# Reading a nanobody interface on a CinA C-terminal domain protein

The target is a CinA C-terminal domain-containing protein from Eubacteriales, and the sequence used here may cover just one domain of it. The site is a mostly helical surface bordered by loops and strand residues.

Target sequence: MGDKKKEINYSEDAPIEEQLVSILKSLKKTITTAESITGGLISAAITSVEGASDCFKVGYVTYSNKSKRKLLSVKKELLRKEGAVSSTTAKEMAIGAMMESEADIAVAITGNAGPTALEGKEVGLIYIAVCAGGKTKVEEFHFGGNRKEVREQACGAALVMVRDYLLDKK

Starting nanobody sequence: EVQLVESGGGLVQPGGSLTLSCAASGSTIRIMYMAWYRQAPGKKRELVAGITISGGTNYMDSVKGRFTISRDNAKNSVYLQMNSLRAEDTAVYYCAALEIRRYYYQYWGQGTLVTVSS

Folding the sequences together gives this model.
Amino acid sequence: MGDKKKEINYSEDAPIEEQLVSILKSLKKTITTAESITGGLISAAITSVEGASDCFKVGYVTYSNKSKRKLLSVKKELLRKEGAVSSTTAKEMAIGAMMESEADIAVAITGNAGPTALEGKEVGLIYIAVCAGGKTKVEEFHFGGNRKEVREQACGAALVMVRDYLLDKK
Amino acid sequence: EVQLVESGGGLVQPGGSLTLSCAASGSTIRIMYMAWYRQAPGKKRELVAGITISGGTNYMDSVKGRFTISRDNAKNSVYLQMNSLRAEDTAVYYCAALEIRRYYYQYWGQGTLVTVSS
């Protein structure tokens, strides 16, 4: 694949979701999402951009362990041993979403938005995974605030993480 | 469009206190998540404290109980009260904002130097 030598067309002064859609369209790549605690916020941000249908075809909201297993092929043993709130689960969700959707890129998010602890893990603990080209990057985040605010911060972090991944930034 | 200007840095002895201020202009911070980051020479920038729109706060472990972040939306300002300062708190401190009204958008200040030294 003679990868792009040409300039990626986007504005650094634009909102993150607009930057992301511009980058994806410039690269002619598609993205899918696998969301738990954000409940669709990431896909909503992407689809709020005019022309997003060129790069976004399907997103998954897997709000239960069963749906993670059935829709994204997350392993039952993994969920039993490490729980839904884990880096390995986020990674498997991203891989599963990419495989099911045949998108070029997948972003997955799982974590605890509160108000109470989940699986013995603290409120605000979030894992975000980005999968593309056989490689997966996972990051751990700790957000403060109420449930709505944790979910909002998590969505923003996911959008930034995907943009930076596509631009090959560290 | 939002501009952030930090102030209040300076030289202080161990055990001392400083108040950092972040004045915002161009837009209201009322709808923004605000944070203080710091970066010591040769280190990566790290989140020190954050405050949400509803006033929820978070702190890095090493500053809990010593530092307090607050916001005054009427004055379009954010503050970091730093008590019981230690040598390891020496760094350039940055104010940051995340706008989430319609878009996900980030703003950064230029930084203010805090030196904790005998």

Every structure and outcome described here is computed, and none is measured. Residues are numbered sequentially along each chain, without an antibody numbering scheme.

Each variant makes one substitution in the reference, the best design so far, which at first is the starting nanobody. CDR1, CDR2 and CDR3 are the nanobody's three variable loops.

## T52S

What happens when the binder's Thr52, in CDR2, becomes serine?

Result: Predicted binding is weaker. Thr52 rests against the target's Glu149 and hydrogen-bonds to it, whereas the variant has no reliable placement. Serine keeps the hydroxyl, so threonine's methyl group probably helps by packing or by orienting that hydroxyl.

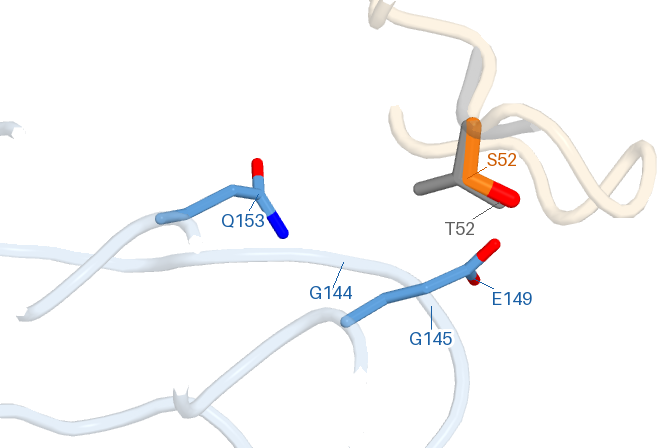
T52S laid onto the reference pose, with the old side chain gray, the new one orange, and target Gly144, Gly145, Glu149 and Gln153 blue. Each close-up shows one of several predicted models, with close polar atoms joined by dashes; the text goes by what most predictions agree on, which may be fewer bonds.

## S54L

How does leucine fare in place of Ser54, also in CDR2?

Result: The variant ranks worse. Ser54 hydrogen-bonds to target Glu149 through both backbone and side chain, and with leucine the pose is uncertain. The likely cost is trading a hydroxyl for hydrocarbon beside a charged carboxylate.

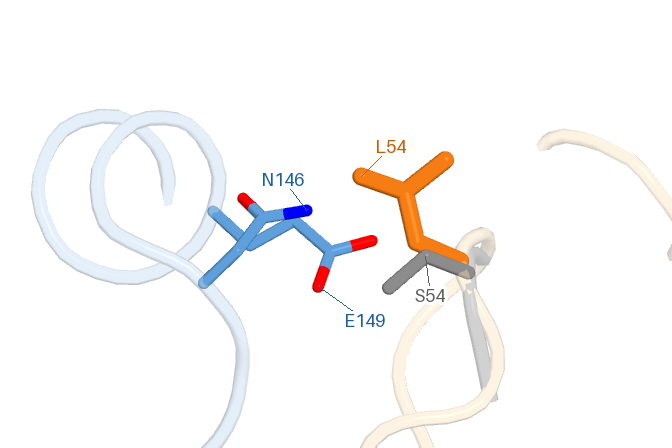
S54L overlaid on the reference pose, beside target Asn146 and Glu149.

## T52L

What if the binder's Thr52 becomes leucine?

Result: It comes out behind in the prediction. Leucine cannot make threonine's hydrogen bond to target Glu149, and no dependable pose emerges. Together with serine, this suggests that the position needs both a hydroxyl and a compact, branched shape.

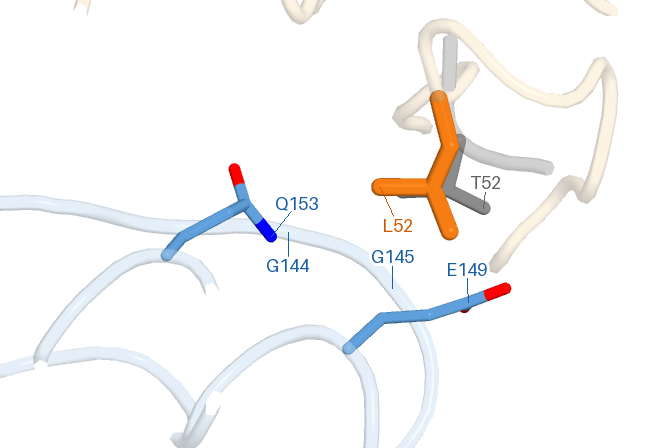
T52L with target Gly144, Gly145, Glu149 and Gln153.

## Y33K

What does lysine do in place of Tyr33 in CDR1?

Result: This variant is predicted to bind worse. Tyr33 lies against target Glu149 and Gln153 and hydrogen-bonds to Glu152. Lysine might seem suited to these glutamates, but the complex becomes uncertain, suggesting that positive charge cannot replace a rigid ring tipped with a hydroxyl.

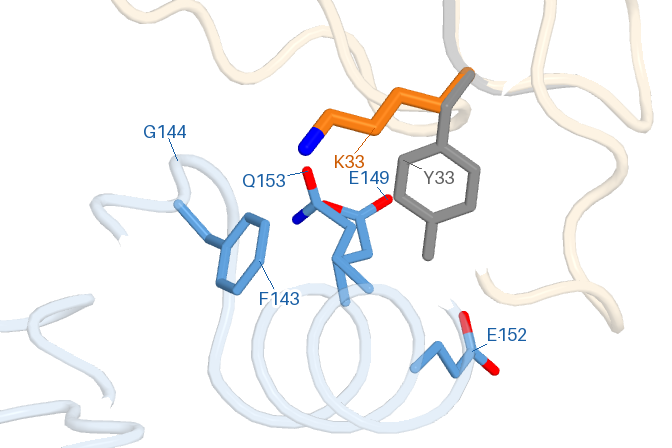
Y33K laid onto the reference pose, near target Glu149, Glu152 and Gln153.

## Y105R

How does arginine compare with Tyr105 in CDR3?

Result: Predicted binding is far stronger, and this variant becomes the reference. Tyrosine only grazes target Asp13 and Pro15, while arginine hydrogen-bonds to the Asp13 backbone and leans on Pro15. Its long, flexible side chain, ending in hydrogen-bond donors, plausibly reaches this loop more easily.

Elsewhere, binder Asn58 gains packing against target His142 and a hydrogen bond to its backbone, so the benefit may be spread across the interface. Binder Lys44 also comes near the like-charged target Lys137.

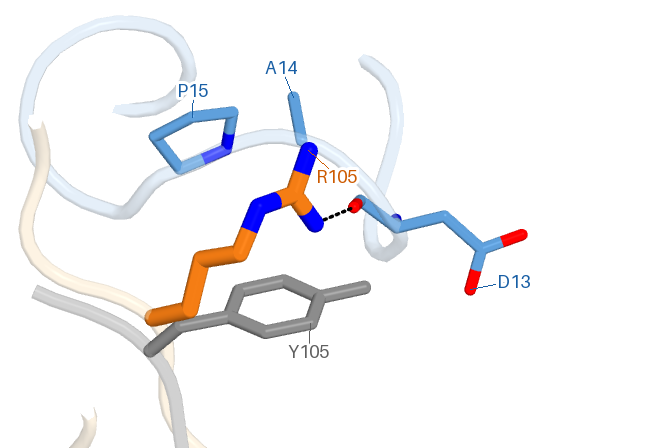
Y105R with target Asp13, Ala14 and Pro15.

## R105E

What follows from reversing the charge of binder Arg105 with glutamate?

Result: The variant ranks far worse. Arginine's hold on target Asp13 and Pro15 gives way to an unreliable pose. Glutamate cannot donate a hydrogen bond to a backbone carbonyl, and Asp13 may also repel it.

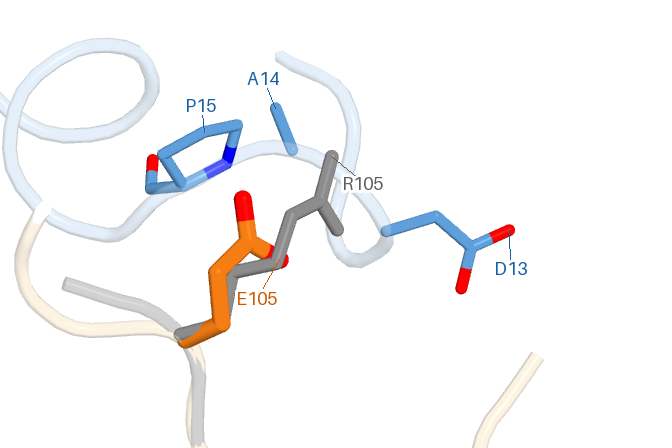
R105E overlaid on the reference pose, beside target Asp13, Ala14 and Pro15.

## N58D

How does aspartate perform in place of Asn58 in CDR2?

Result: Predicted binding is much weaker. In the reference, Asn58 hydrogen-bonds to the backbone of target His142 and Gly144 and nestles against His142 and Phe143. The variant cannot be placed with confidence. Aspartate has nearly the same shape, which points to the lost amide donor or the added negative charge.

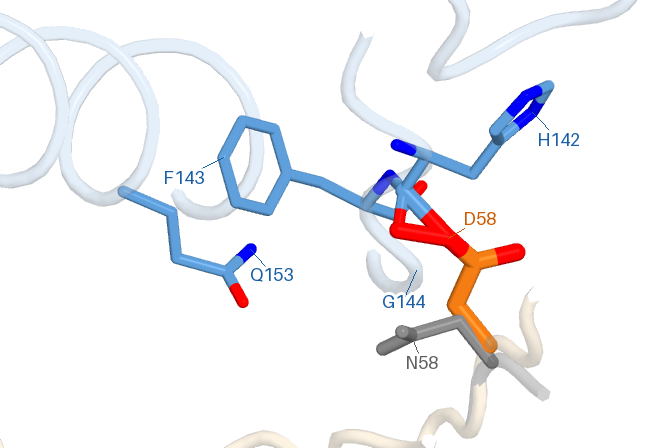
N58D with target His142, Phe143, Gly144 and Gln153.

## Q106L

What if Gln106 in CDR3 becomes leucine?

Result: It falls far behind in the prediction. Gln106 touches target Ile16 and hydrogen-bonds to Arg163, while the variant finds no convincing pose. Leucine could in principle suit Ile16, but it offers Arg163 no acceptor, which may explain the loss.

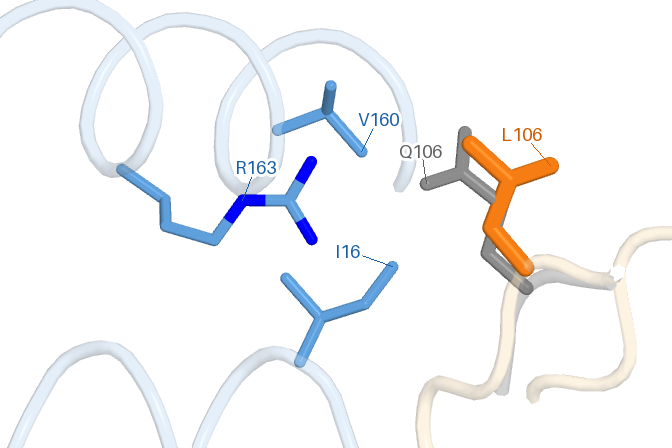
Q106L laid onto the reference pose, near target Ile16, Val160 and Arg163.

## I100L

What comes of exchanging Ile100 in CDR3 for its isomer, leucine?

Result: The variant is predicted to bind far worse. Ile100 sits against target Glu152, and with leucine the binder's placement is uncertain. Branching next to the backbone may matter for fit or loop shape, though this contact alone does not explain so large a drop.

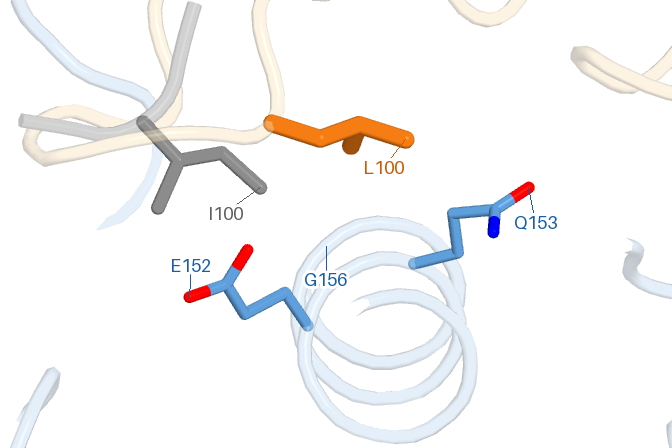
I100L with target Glu152, Gln153 and Gly156.

## R105L

How does leucine compare with the binder's Arg105?

Result: It ranks far worse. No trustworthy pose replaces arginine's contacts with target Asp13 and Pro15. Leucine could cover a proline, but its side chain cannot bond to the Asp13 backbone, so hydrophobic bulk appears insufficient.

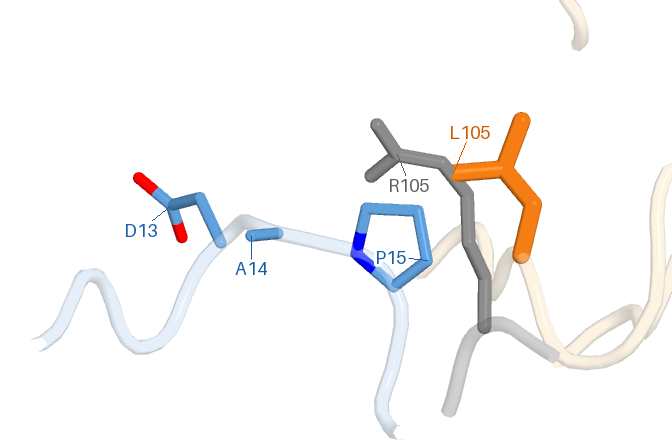
R105L with target Asp13, Ala14 and Pro15.

## S54Y

What does tyrosine do in place of the binder's Ser54?

Result: Predicted binding is far weaker. Serine's backbone and hydroxyl both engage target Glu149, whereas the tyrosine variant has no clear placement. Tyrosine carries its hydroxyl much farther out, so this result and leucine's both suggest a need for a small polar residue.

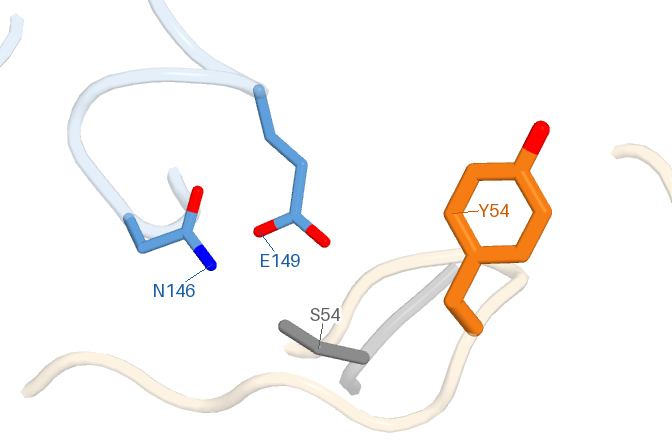
S54Y with target Asn146 and Glu149.

## L98T

What happens when Leu98 in CDR3 becomes threonine?

Result: The variant comes out far behind in the prediction. Leu98 only brushes target Ile16 and Gly156, yet threonine leaves the pose in doubt. Such light contacts do not explain the result, and leucine may instead support CDR3 from within.

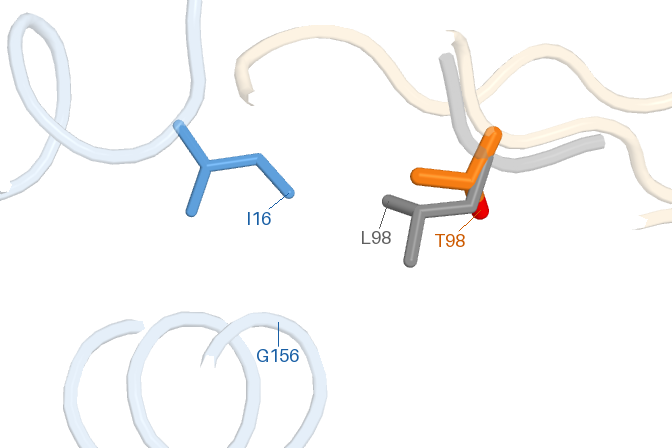
L98T overlaid on the reference pose, beside target Ile16 and Gly156.

## R105A

What if the binder's Arg105 becomes alanine?

Result: This variant ranks far worse. Arginine engages target Asp13 and Pro15, but alanine makes no consistent contact, and the binder shifts. Its Tyr103 gains contact with target Gly156, while its Asn58 loses both packing and hydrogen bonding to target His142.

Binder Lys44 moves away from target Lys137, evidently without compensating. Arg105 thus seems to help set the pose of the whole nanobody.

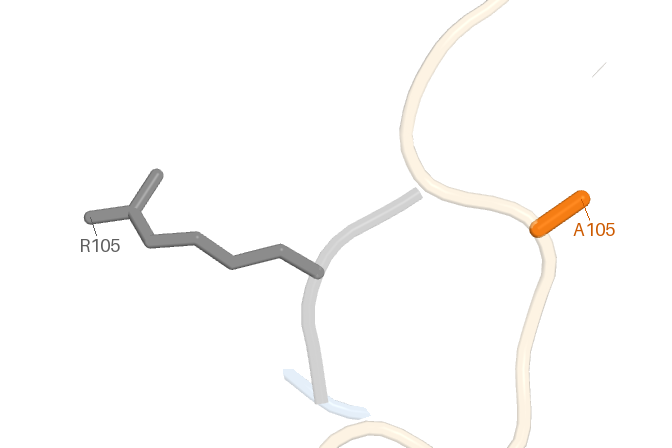
R105A with the reference binder laid onto the new pose, and no target residue near enough to draw.

## I53Y

How does tyrosine fare in place of Ile53 in CDR2?

Result: Predicted binding is about the same, and the reference keeps isoleucine. Ile53 makes only glancing contact with target Glu149 in this reference, while tyrosine presses against Glu149 and hydrogen-bonds to Glu152. The added contacts bring no clear gain, perhaps because stripping water from these polar groups offsets them.

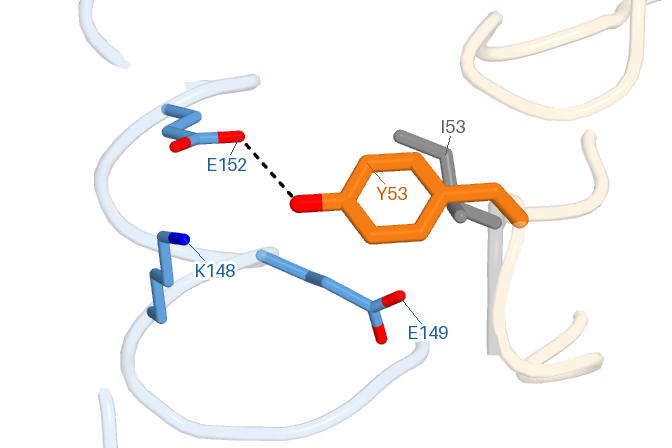
I53Y with target Lys148, Glu149 and Glu152.

## Y103R

What does arginine do in place of Tyr103 in CDR3?

Result: The variant is predicted to bind better and becomes the reference. Tyrosine lies against target Pro15 and Glu17. Arginine keeps those contacts and extends to Glu18 and Val49, forming a salt bridge with Glu18 and a hydrogen bond to the Ser48 backbone.

Its charge and reach probably suit this acidic patch well enough to outweigh the contact that binder Tyr104 loses with target Ala45.

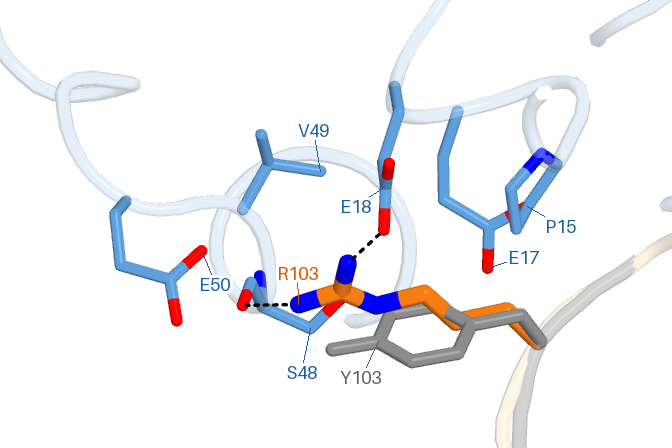
Y103R with target Pro15, Glu17, Glu18, Ser48 and Val49.

## Y33D

How does aspartate compare with the binder's Tyr33?

Result: It ranks far worse. Tyr33 now contacts target Glu149, Glu152 and Gln153 and retains its hydrogen bond to Glu152, while the variant lacks a reliable pose. Since lysine also falls behind, losing tyrosine's ring and hydroxyl is the likely shared cause, with repulsion a possible extra cost for aspartate.

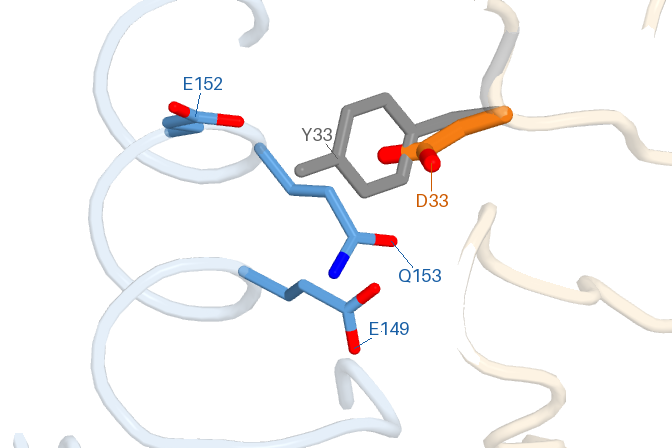
Y33D laid onto the reference pose, near target Glu149, Glu152 and Gln153.

## L98H

What if the binder's Leu98 becomes histidine?

Result: Predicted binding is much weaker. Leucine only skims target Ile16, Gln153 and Gly156, and histidine leaves the complex uncertain. Again the contacts explain little, but both replacements are more polar than leucine, consistent with a hydrophobic supporting role.

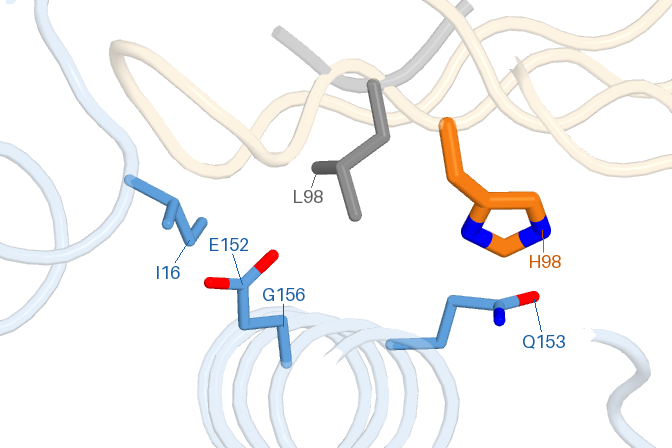
L98H with target Ile16, Glu152, Gln153 and Gly156.

## The design with Y105R+Y103R

The best design overall carries Y105R+Y103R and ranks far better than the start. Its interface is predicted with moderate confidence and includes a salt bridge between Lys44, in the binder's framework, and target Glu139.

Final sequence: EVQLVESGGGLVQPGGSLTLSCAASGSTIRIMYMAWYRQAPGKKRELVAGITISGGTNYMDSVKGRFTISRDNAKNSVYLQMNSLRAEDTAVYYCAALEIRRRYRQYWGQGTLVTVSS

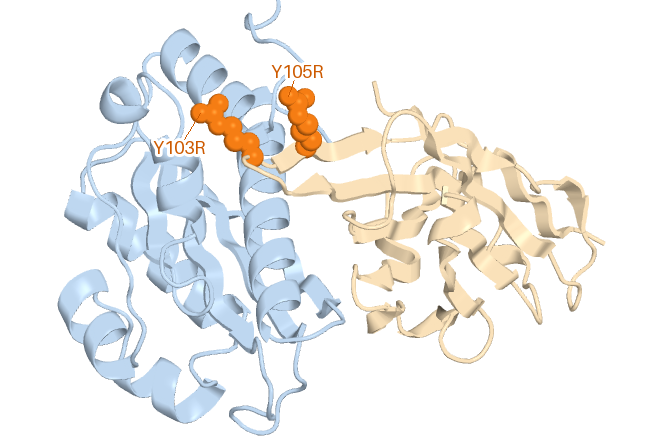
The final complex, with the target pale blue, the binder pale orange and the Y105R+Y103R side chains as orange spheres.

## What this target wants from a binder

The predictions favor long, positive hydrogen-bond donors at two CDR3 positions: Arg105 for the backbone of target Asp13, and Arg103 for target Glu18 and the Ser48 backbone. Between them, binder Tyr104 hydrogen-bonds through its backbone to target Ile16 and Glu17 and lies against Cys155, Gly156 and Leu159, although no variant tests it.

Around target Glu149 and Glu152, they favor neutral binder residues of particular shapes: aromatic Tyr33, the small hydroxyl-bearing Thr52 and Ser54, and branched Ile100. Amides are preferred at binder positions 58 and 106, facing the target's backbone near His142 and its Arg163, respectively. Binder position 98 prefers leucine despite little direct contact, while position 53 accepts isoleucine or tyrosine.

The predictions argue against acidic residues at binder positions 33, 58 and 105, and against replacing hydrogen-bonding side chains with leucine. Even conservative substitutions at positions 52 and 100 carry a cost. Nearby target glutamates are not reason enough to add positive charge, as Y33K shows: it is favored where the side chain also packs and reaches a specific partner.